# Changing a minibinder against a Terrisporobacter acetyltransferase

The target is an acetyltransferase from Terrisporobacter.

Target sequence: MKNIVIIGAGGLAREVQHVIEKINHKNNQWNLIGFIDENLDNKGNLLNGDKIIGNFDDLAQNIINQELYYVCAIGNTKIKKRLVKQAKENNLKPATLVDPDIFISKSVSINEGSVIYGNTNLTTNIDIGKHVIINPGCTIGHDVVVEDYAIVLPGARVSGNVTIGECSTIGASSTVIQNLIVGKNSFVGAGAVVTKNIDESVTVVGCPARPIGFNKQM

Starting binder: MQEYIEKLRSMSREEIKEFFDEYGIEITDEGLEELLGDDVAASQLLAHDGEIYDDFYDRFMRR

Computed backbone of the complex, before any changes:
Amino acid sequence: MKNIVIIGAGGLAREVQHVIEKINHKNNQWNLIGFIDENLDNKGNLLNGDKIIGNFDDLAQNIINQELYYVCAIGNTKIKKRLVKQAKENNLKPATLVDPDIFISKSVSINEGSVIYGNTNLTTNIDIGKHVIINPGCTIGHDVVVEDYAIVLPGARVSGNVTIGECSTIGASSTVIQNLIVGKNSFVGAGAVVTKNIDESVTVVGCPARPIGFNKQM
Amino acid sequence: MQEYIEKLRSMSREEIKEFFDEYGIEITDEGLEELLGDDVAASQLLAHDGEIYDDFYDRFMRR
């Protein structure tokens, strides 16, 4: 069995906990050590029976002799990148977690740190980058590239030959039609229908989706 | 959501921009016109992130 911690202690962290529980129910693979939370007021509290250990210093005092894996369950990309860097500095190894009930074709690549939730359909020739979250109920079409740190929110429909740029968020139940590029650091609003390429660092909403603002590099 | 949209429409342009700026979104003047003229667009932005949705309620609607 491999040891794993979840970085984060909010709703996303509990959803990662849920995926680990599902994996272990099918084939016991992971020993969840607990959660890392930078807010030390939460140290010692339980999340569905698993402890919030504290910060990285608290973790270092408790783990000595074996490889320790992690998944970063933080939605804010700037904070996530900082914590991923800190995990690397503490010699933690990124895990890749895939809901055990979904079929993953040999033509699909899923890189380190990424989480693929259940009821999601990935088809063929798909490249999922590092530290990507694909929420439940998504459809990811053929030849899609989801770049590092992107987040695909529940029920999103990403059509074939789409590139989702680094650090971008594809809103819940939104649609990106085929052969488009969503530029890096861009937000697609919940339920939006993207019919044209999206520039870097913009927020789009509507059907058809159109820009309503610019995103700060955080 | 209808109450959220009505509240959004009652706010000054500066108030709206300041709120979303805290979440890293610099709304353009054109974007603001789109949001105020299209309930669907406004709904999609407000529902973009659960934090935005809850914080908008707590700051502007809880009273």

Every structure and outcome here comes from computational prediction of the interface, and none is measured.

## Ile52 to Thr

Q: With Ile52 to Thr, is the binder predicted to hold the target as well as before?

A: Yes, and even better. Ile52, in the binder's fourth helix, has no lasting contact, and the smaller, polar Thr only grazes target Gly75. The pose shifts, however. Binder Gln44 trades target Gly206 for Gly189 and gains a hydrogen bond to the Ala190 backbone, while binder Ile25 moves from target Phe187 to Gly213. The gain may owe more to this reseating than to Thr itself. This variant becomes the incumbent, the best design so far.

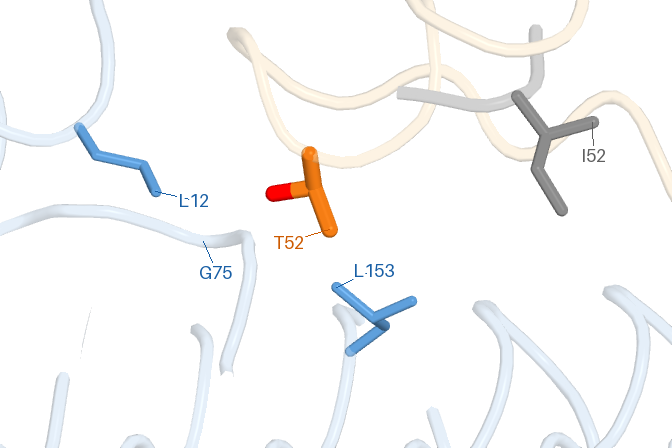
Ile52 to Thr near target Leu12, Gly75 and Leu153, with the old binder laid onto the new pose, the old side chain gray, the new one orange and target residues blue. These views use one predicted model apiece and draw its polar contacts as dashes; the text follows the consensus of the predictions, so the two can differ.

## His48 to Leu, Asp49 to Val and Arg59 to Ser

Q: Relative to the incumbent, is a variant with His48 to Leu, Asp49 to Val and Arg59 to Ser a tighter or looser predicted binder?

A: Much tighter, and all three changes carry forward. In the incumbent's fourth helix, His48 has no stable contact, whereas Leu settles against target Thr169, Phe187, Val188 and Gly189. Val49 gives up Asp's contact with target Pro154, and position 59 stays off the target. The pose shifts again, returning binder Ile25 to target Phe187 and bringing binder Glu51 against target Leu153. Leucine covering a largely nonpolar patch is a plausible cause, though it is not tested alone.

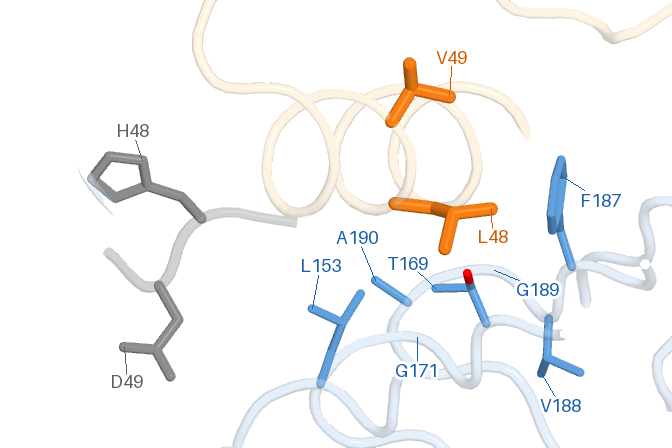
His48 to Leu and Asp49 to Val near target Thr169, Phe187, Val188 and Gly189, with the old binder laid onto the new pose.

## Ile25 to Val and Thr52 to Ile

Q: Imagine a binder differing from the incumbent only by Ile25 to Val and Thr52 to Ile. How would its predicted affinity compare?

A: It is roughly unchanged, so the incumbent stays. On the binder's strand, the shorter Val25 still reaches target Phe187. Ile52 meets target Thr169 where Thr met Gly75. Thr's earlier advantage may depend on its surroundings, or these changes may offset each other.

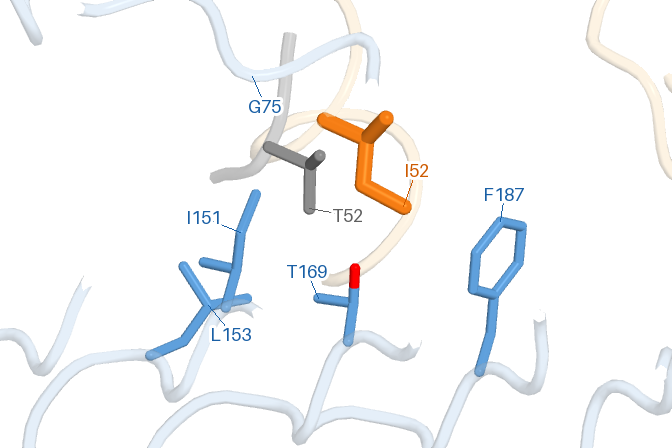
Thr52 to Ile near target Gly75, Leu153 and Thr169.

## Gly24 to Gln and Thr28 to Leu

Q: If we make Gly24 to Gln and Thr28 to Leu, do we lose predicted affinity?

A: Yes, it falls, and neither change is kept. These loop residues flank the binder's strand, and both retain their backbone pairing with the target. Gln24 adds contact with target Lys216, and Leu28 with Ile212 and Gly213. But Leu cannot replace Thr's additional hydrogen bond to the target Ile212 backbone. Losing that bond, or glycine's flexibility, may outweigh the added contact.

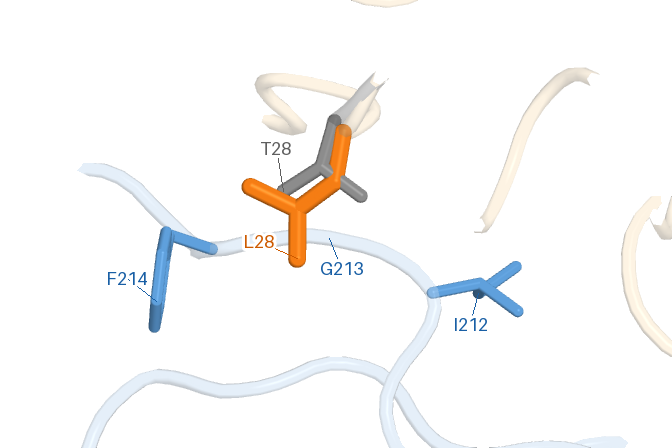
Thr28 to Leu beside target Ile212, Gly213 and Phe214.

## Leu45 to Pro and Leu48 to Glu

Q: Should I prioritize Leu45 to Pro with Leu48 to Glu when choosing binders to make?

A: No, predicted binding falls sharply. In the incumbent, Leu45 rests on target Ile212 and Leu48 covers the patch around target Phe187. The variant cannot be placed reliably, so its contacts are unknown. Proline tends to break helices, and glutamate would bring charge to a greasy surface, so either could be responsible.

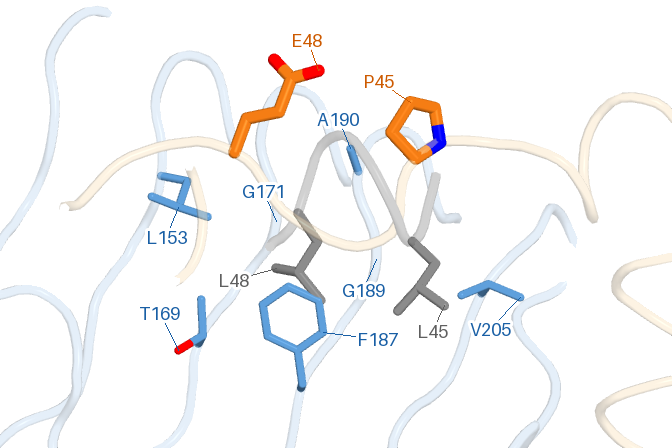
Leu45 to Pro and Leu48 to Glu near target Thr169, Phe187 and Val205.

## Leu35 to Trp and Leu48 to Tyr

Q: What is the likely effect of Leu35 to Trp with Leu48 to Tyr?

A: A large predicted loss in binding. Leu35, in the binder's third helix, lies against target Ile212, and Leu48 against the Phe187 patch. With aromatic rings at both positions, no trustworthy pose emerges. One or both may be too bulky for the space leucine fills.

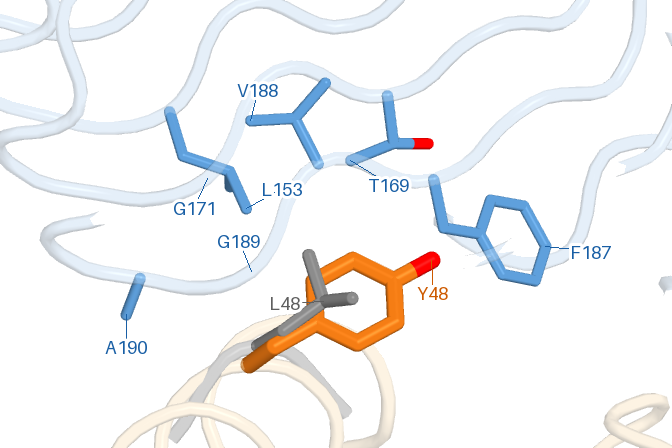
Leu48 to Tyr near target Thr169, Phe187, Val188 and Gly189.

## Ile27 to Leu

Q: With Ile27 to Leu, does the modelled binder still hold on as well?

A: Yes, about as well, and the incumbent stays. This strand residue goes from brushing target Ile212 and Gly213 to sitting more fully against Ile212. Either of these similarly sized hydrophobic side chains seems to serve.

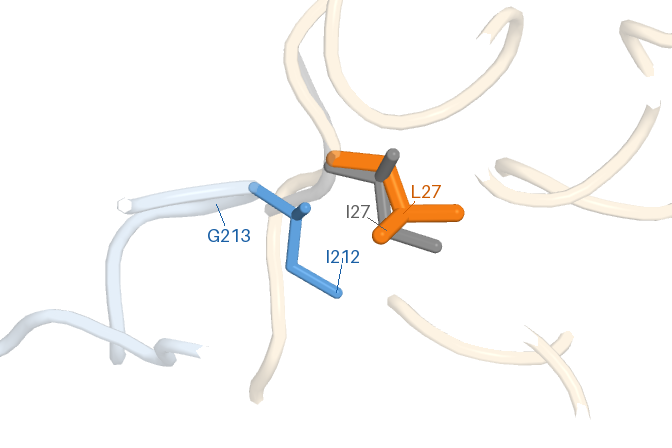
Ile27 to Leu beside target Ile212 and Gly213.

## Leu48 to His and Thr52 to Ile

Q: Is a variant with Leu48 to His and Thr52 to Ile predicted to bind more tightly or more loosely than the incumbent?

A: More loosely, so it is dropped. His48 keeps much of leucine's footprint and hydrogen bonds to the target Val188 backbone, while Ile52 adds target Leu153 to the Gly75 contact. Binder Gln44 loses touch with target Gly189, and binder Asp54 with target Gly10. Since Ile52 was tolerated alongside Val25, histidine is the likelier cause: its polar ring may suit this patch less well despite the new bond.

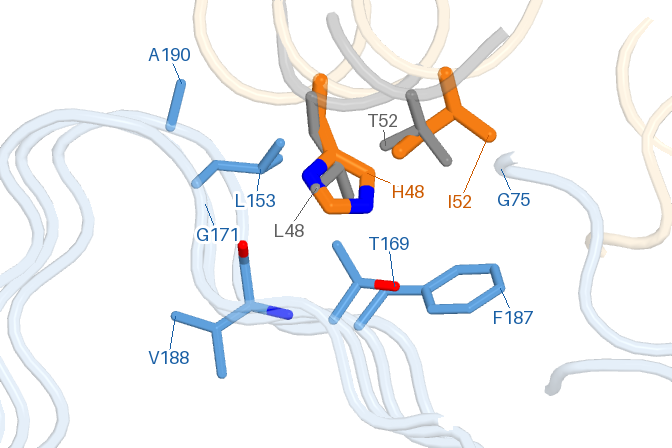
Leu48 to His and Thr52 to Ile near target Gly75, Leu153, Phe187 and Val188.

## Gly24 to Ala and Gly31 to Ala

Q: Suppose the only differences are Gly24 to Ala and Gly31 to Ala. How does computed affinity compare?

A: It is far lower, and both glycines stay. Ala24 preserves the backbone bond to target Lys216. Ala31, in the third helix, presses on target Ile212, which Gly only skimmed, and binder Thr28 loses its additional hydrogen bond to that residue's backbone. A methyl group may crowd this junction or strain the loop at 24. As in the Gln24 variant, Gly24 and the Thr28 bond disappear together, so their effects cannot be separated.

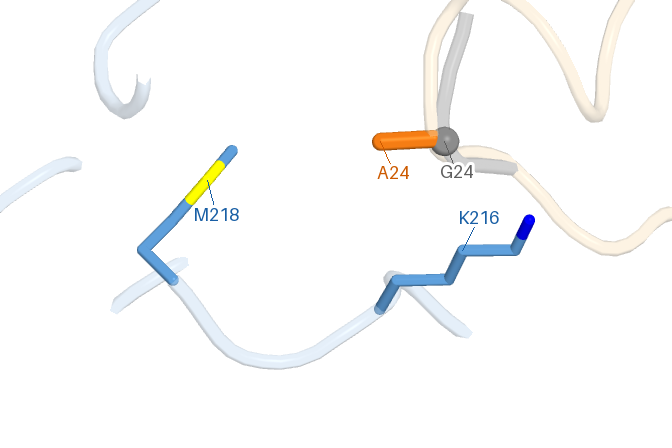
Gly24 to Ala near target Lys216 and Met218.

## Gln44 to Asn

Q: If we make Gln44 to Asn, does predicted affinity drop?

A: No, it holds about level, and the incumbent remains. From the fourth helix, Gln44 lies against target Gly189, Ala190 and Val205 and hydrogen bonds to the backbone of Ala190, Gly191 and Gly206. The shorter Asn keeps all of this except the Gly191 bond, although a few contacts elsewhere lapse. The shared amide group appears to be what matters.

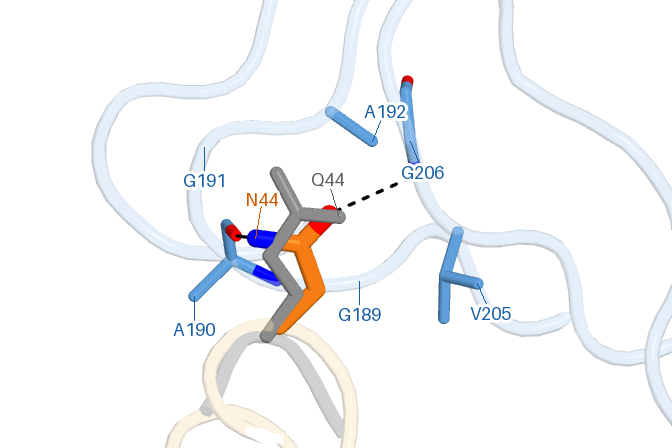
Gln44 to Asn among target Ala190, Gly191, Val205 and Gly206.

## Gln44 to Tyr

Q: Does Gln44 to Tyr deserve priority?

A: No, predicted binding drops steeply, and the binder has no dependable placement. This lone change shows how selective the position is. A large ring probably cannot fit between the target loops at Ala190 and Gly206 or reproduce the amide's hydrogen bonds.

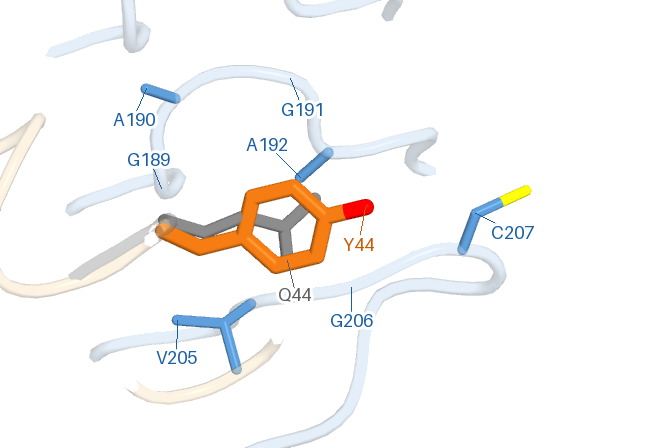
Gln44 to Tyr near target Ala190, Gly191, Val205 and Gly206.

## Glu34 to Ala and Ala41 to Leu

Q: What is the likely effect of Glu34 to Ala with Ala41 to Leu?

A: A predicted gain in binding, making this the new incumbent. Ala34, in the third helix, surrenders Glu's salt bridge with target Arg210 and its contact with Ile212, and binder Leu35 also leaves Ile212. In the fourth helix, Leu41 leans on target Val205, which Ala scarcely reached. Better nonpolar contact may more than repay the lost charge pair, though neither change is isolated.

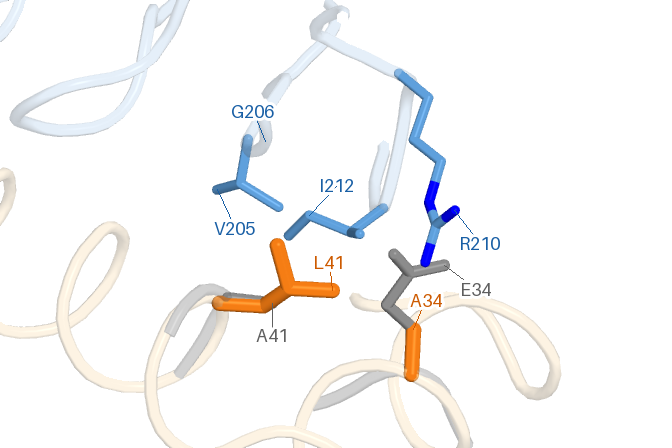
Glu34 to Ala and Ala41 to Leu near target Val205, Arg210 and Ile212.

## Ile25 to Phe and Glu51 to Met

Q: With Ile25 to Phe and Glu51 to Met, is the predicted hold as good as before?

A: No, it is far weaker, and the variant is set aside. Ile25 normally meets target Phe187, and Glu51, in the fourth helix, meets target Leu153. No convincing pose remains to inspect. Since the smaller Val was tolerated at 25, Phe may overfill that space, but Met51 could also contribute.

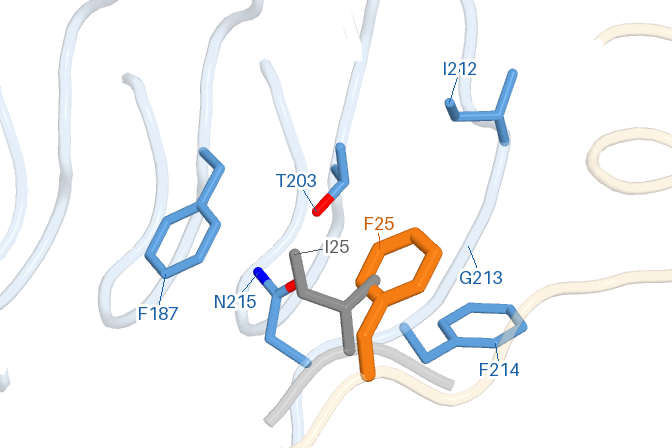
Ile25 to Phe near target Phe187, Thr203 and Gly213.

## Asp21 to Lys, Gln44 to His and Glu51 to Asp

Q: Do Asp21 to Lys, Gln44 to His and Glu51 to Asp make the modelled binder tighter or looser?

A: Much looser, so none is kept. Asp21, in the second helix, forms a salt bridge and a hydrogen bond with target Lys216. Lys loses both and brings a like charge. His44 holds on to target Ala190 but loses Gly189, Val205 and the Gly206 bond. Asp51 still touches target Leu153, which points toward the first two changes as the likelier causes.

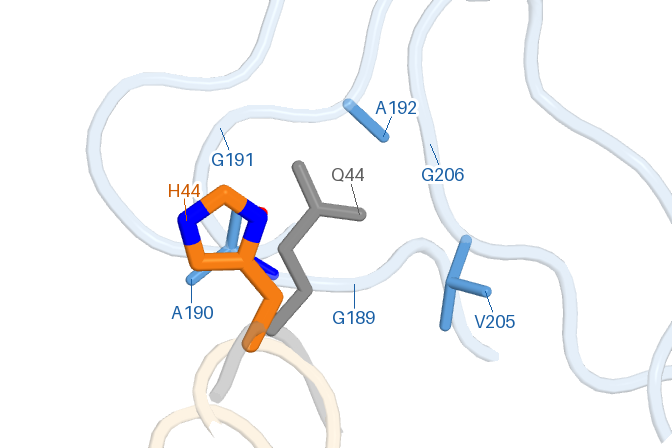
Gln44 to His near target Gly189, Ala190, Val205 and Gly206.

## Leu41 to Asp, Gln44 to Asn and Leu48 to Ile

Q: Picture the incumbent with Leu41 to Asp, Gln44 to Asn and Leu48 to Ile. How would predicted affinity compare?

A: It is much lower, and the incumbent stands. All three sit on the fourth helix's binding face, and the variant's pose is too uncertain to read. Asn44 was tolerated alone, so suspicion falls on Asp41, which would put charge beside target Val205, and Ile48, whose branching near the backbone may fit the target Phe187 patch poorly.

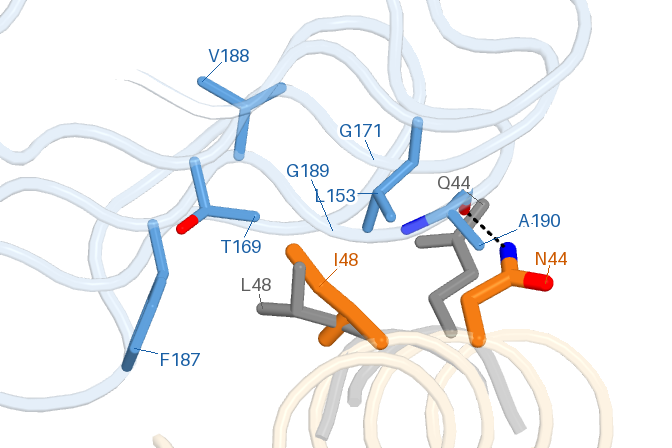
Gln44 to Asn and Leu48 to Ile near target Thr169, Phe187, Gly189 and Ala190.

## Glu26 to Leu and Tyr53 to Asn

Q: If we make Glu26 to Leu and Tyr53 to Asn, is predicted affinity lost?

A: No, it rises, and both changes join the incumbent. Leu26 keeps the strand's backbone bond to target Phe214 and adds contact with Lys216, perhaps along its nonpolar stem. In the loop after the fourth helix, Asn53 replaces Tyr's contact with target Gly75 and Asn76 by a hydrogen bond to Asn76. Binder Thr52 gains target Leu153, while binder Asp54 lets go of target Gly10 and Gly11. Either change could supply the gain.

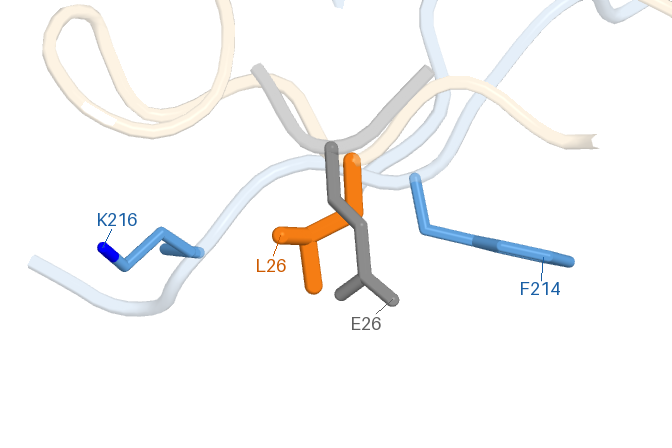
Glu26 to Leu beside target Phe214 and Lys216.

## Glu6 to Asp and Phe19 to Leu

Q: Should I prioritize Glu6 to Asp with Phe19 to Leu?

A: There is no particular reason to, since predicted binding is about the same, and the incumbent stays. These positions, in the binder's first and second helices, make no persistent contact with the target before or after.

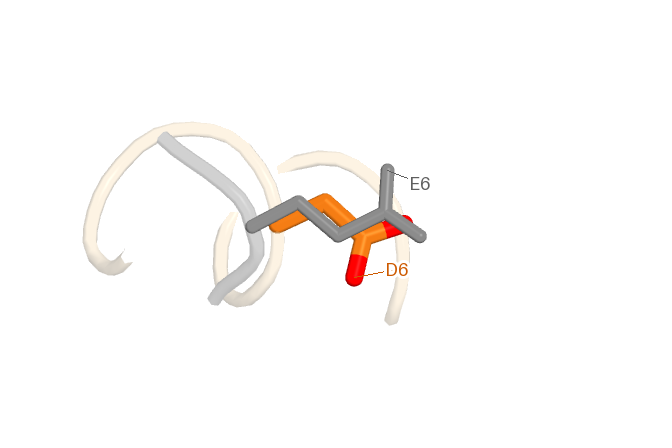
Glu6 to Asp, with no target residue close enough to be drawn.

## What this target wants

The best design is predicted to bind far better than the start. It carries Glu26 to Leu, Glu34 to Ala, Ala41 to Leu, His48 to Leu, Asp49 to Val, Ile52 to Thr, Tyr53 to Asn and Arg59 to Ser.

Final binder: MQEYIEKLRSMSREEIKEFFDEYGILITDEGLEALLGDDVLASQLLALVGETNDDFYDSFMRR

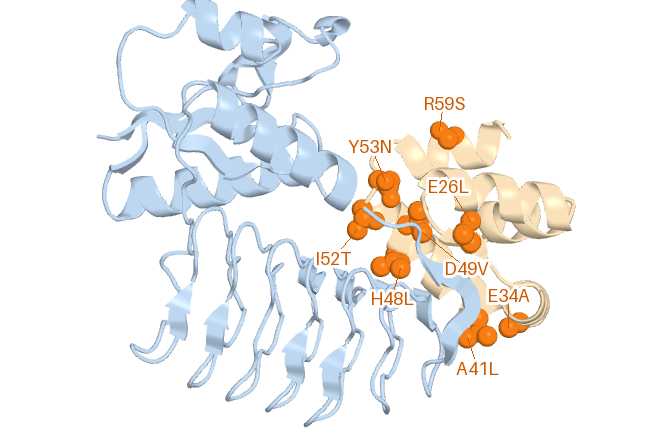
The whole final complex, with the target pale blue, the binder pale orange and side chains that differ from the start as orange spheres.

The predictions favor a binder that grips with a strand and a helix. The strand and its flanking residues pair with the backbone of target Ile212, Phe214 and Lys216. Here the favored binder has Asp21 opposite target Lys216, Ile or Val at 25 against target Phe187, Leu at 26, a hydrogen-bonding Thr at 28, and glycines at 24 and 31.

On the helix, the predictions favor leucines at 41, 45 and 48, facing target Val205, Ile212 and the Phe187 patch respectively. Position 44 prefers an amide, Gln or Asn, that can bond to the target backbone at Ala190 and Gly206. Binder Glu51, Thr52 and Asn53 extend the interface to target Leu153 and Asn76, while the salt bridge to target Arg210 appears dispensable.

The clearest thing to avoid is tyrosine at binder position 44. On evidence from combined changes, the predictions also disfavor large rings at 25, 35 or 48, histidine at 44 or 48, acidic residues at 41 or 48, isoleucine at 48, proline at 45, a positive charge at 21, and added bulk at 24, 28 or 31.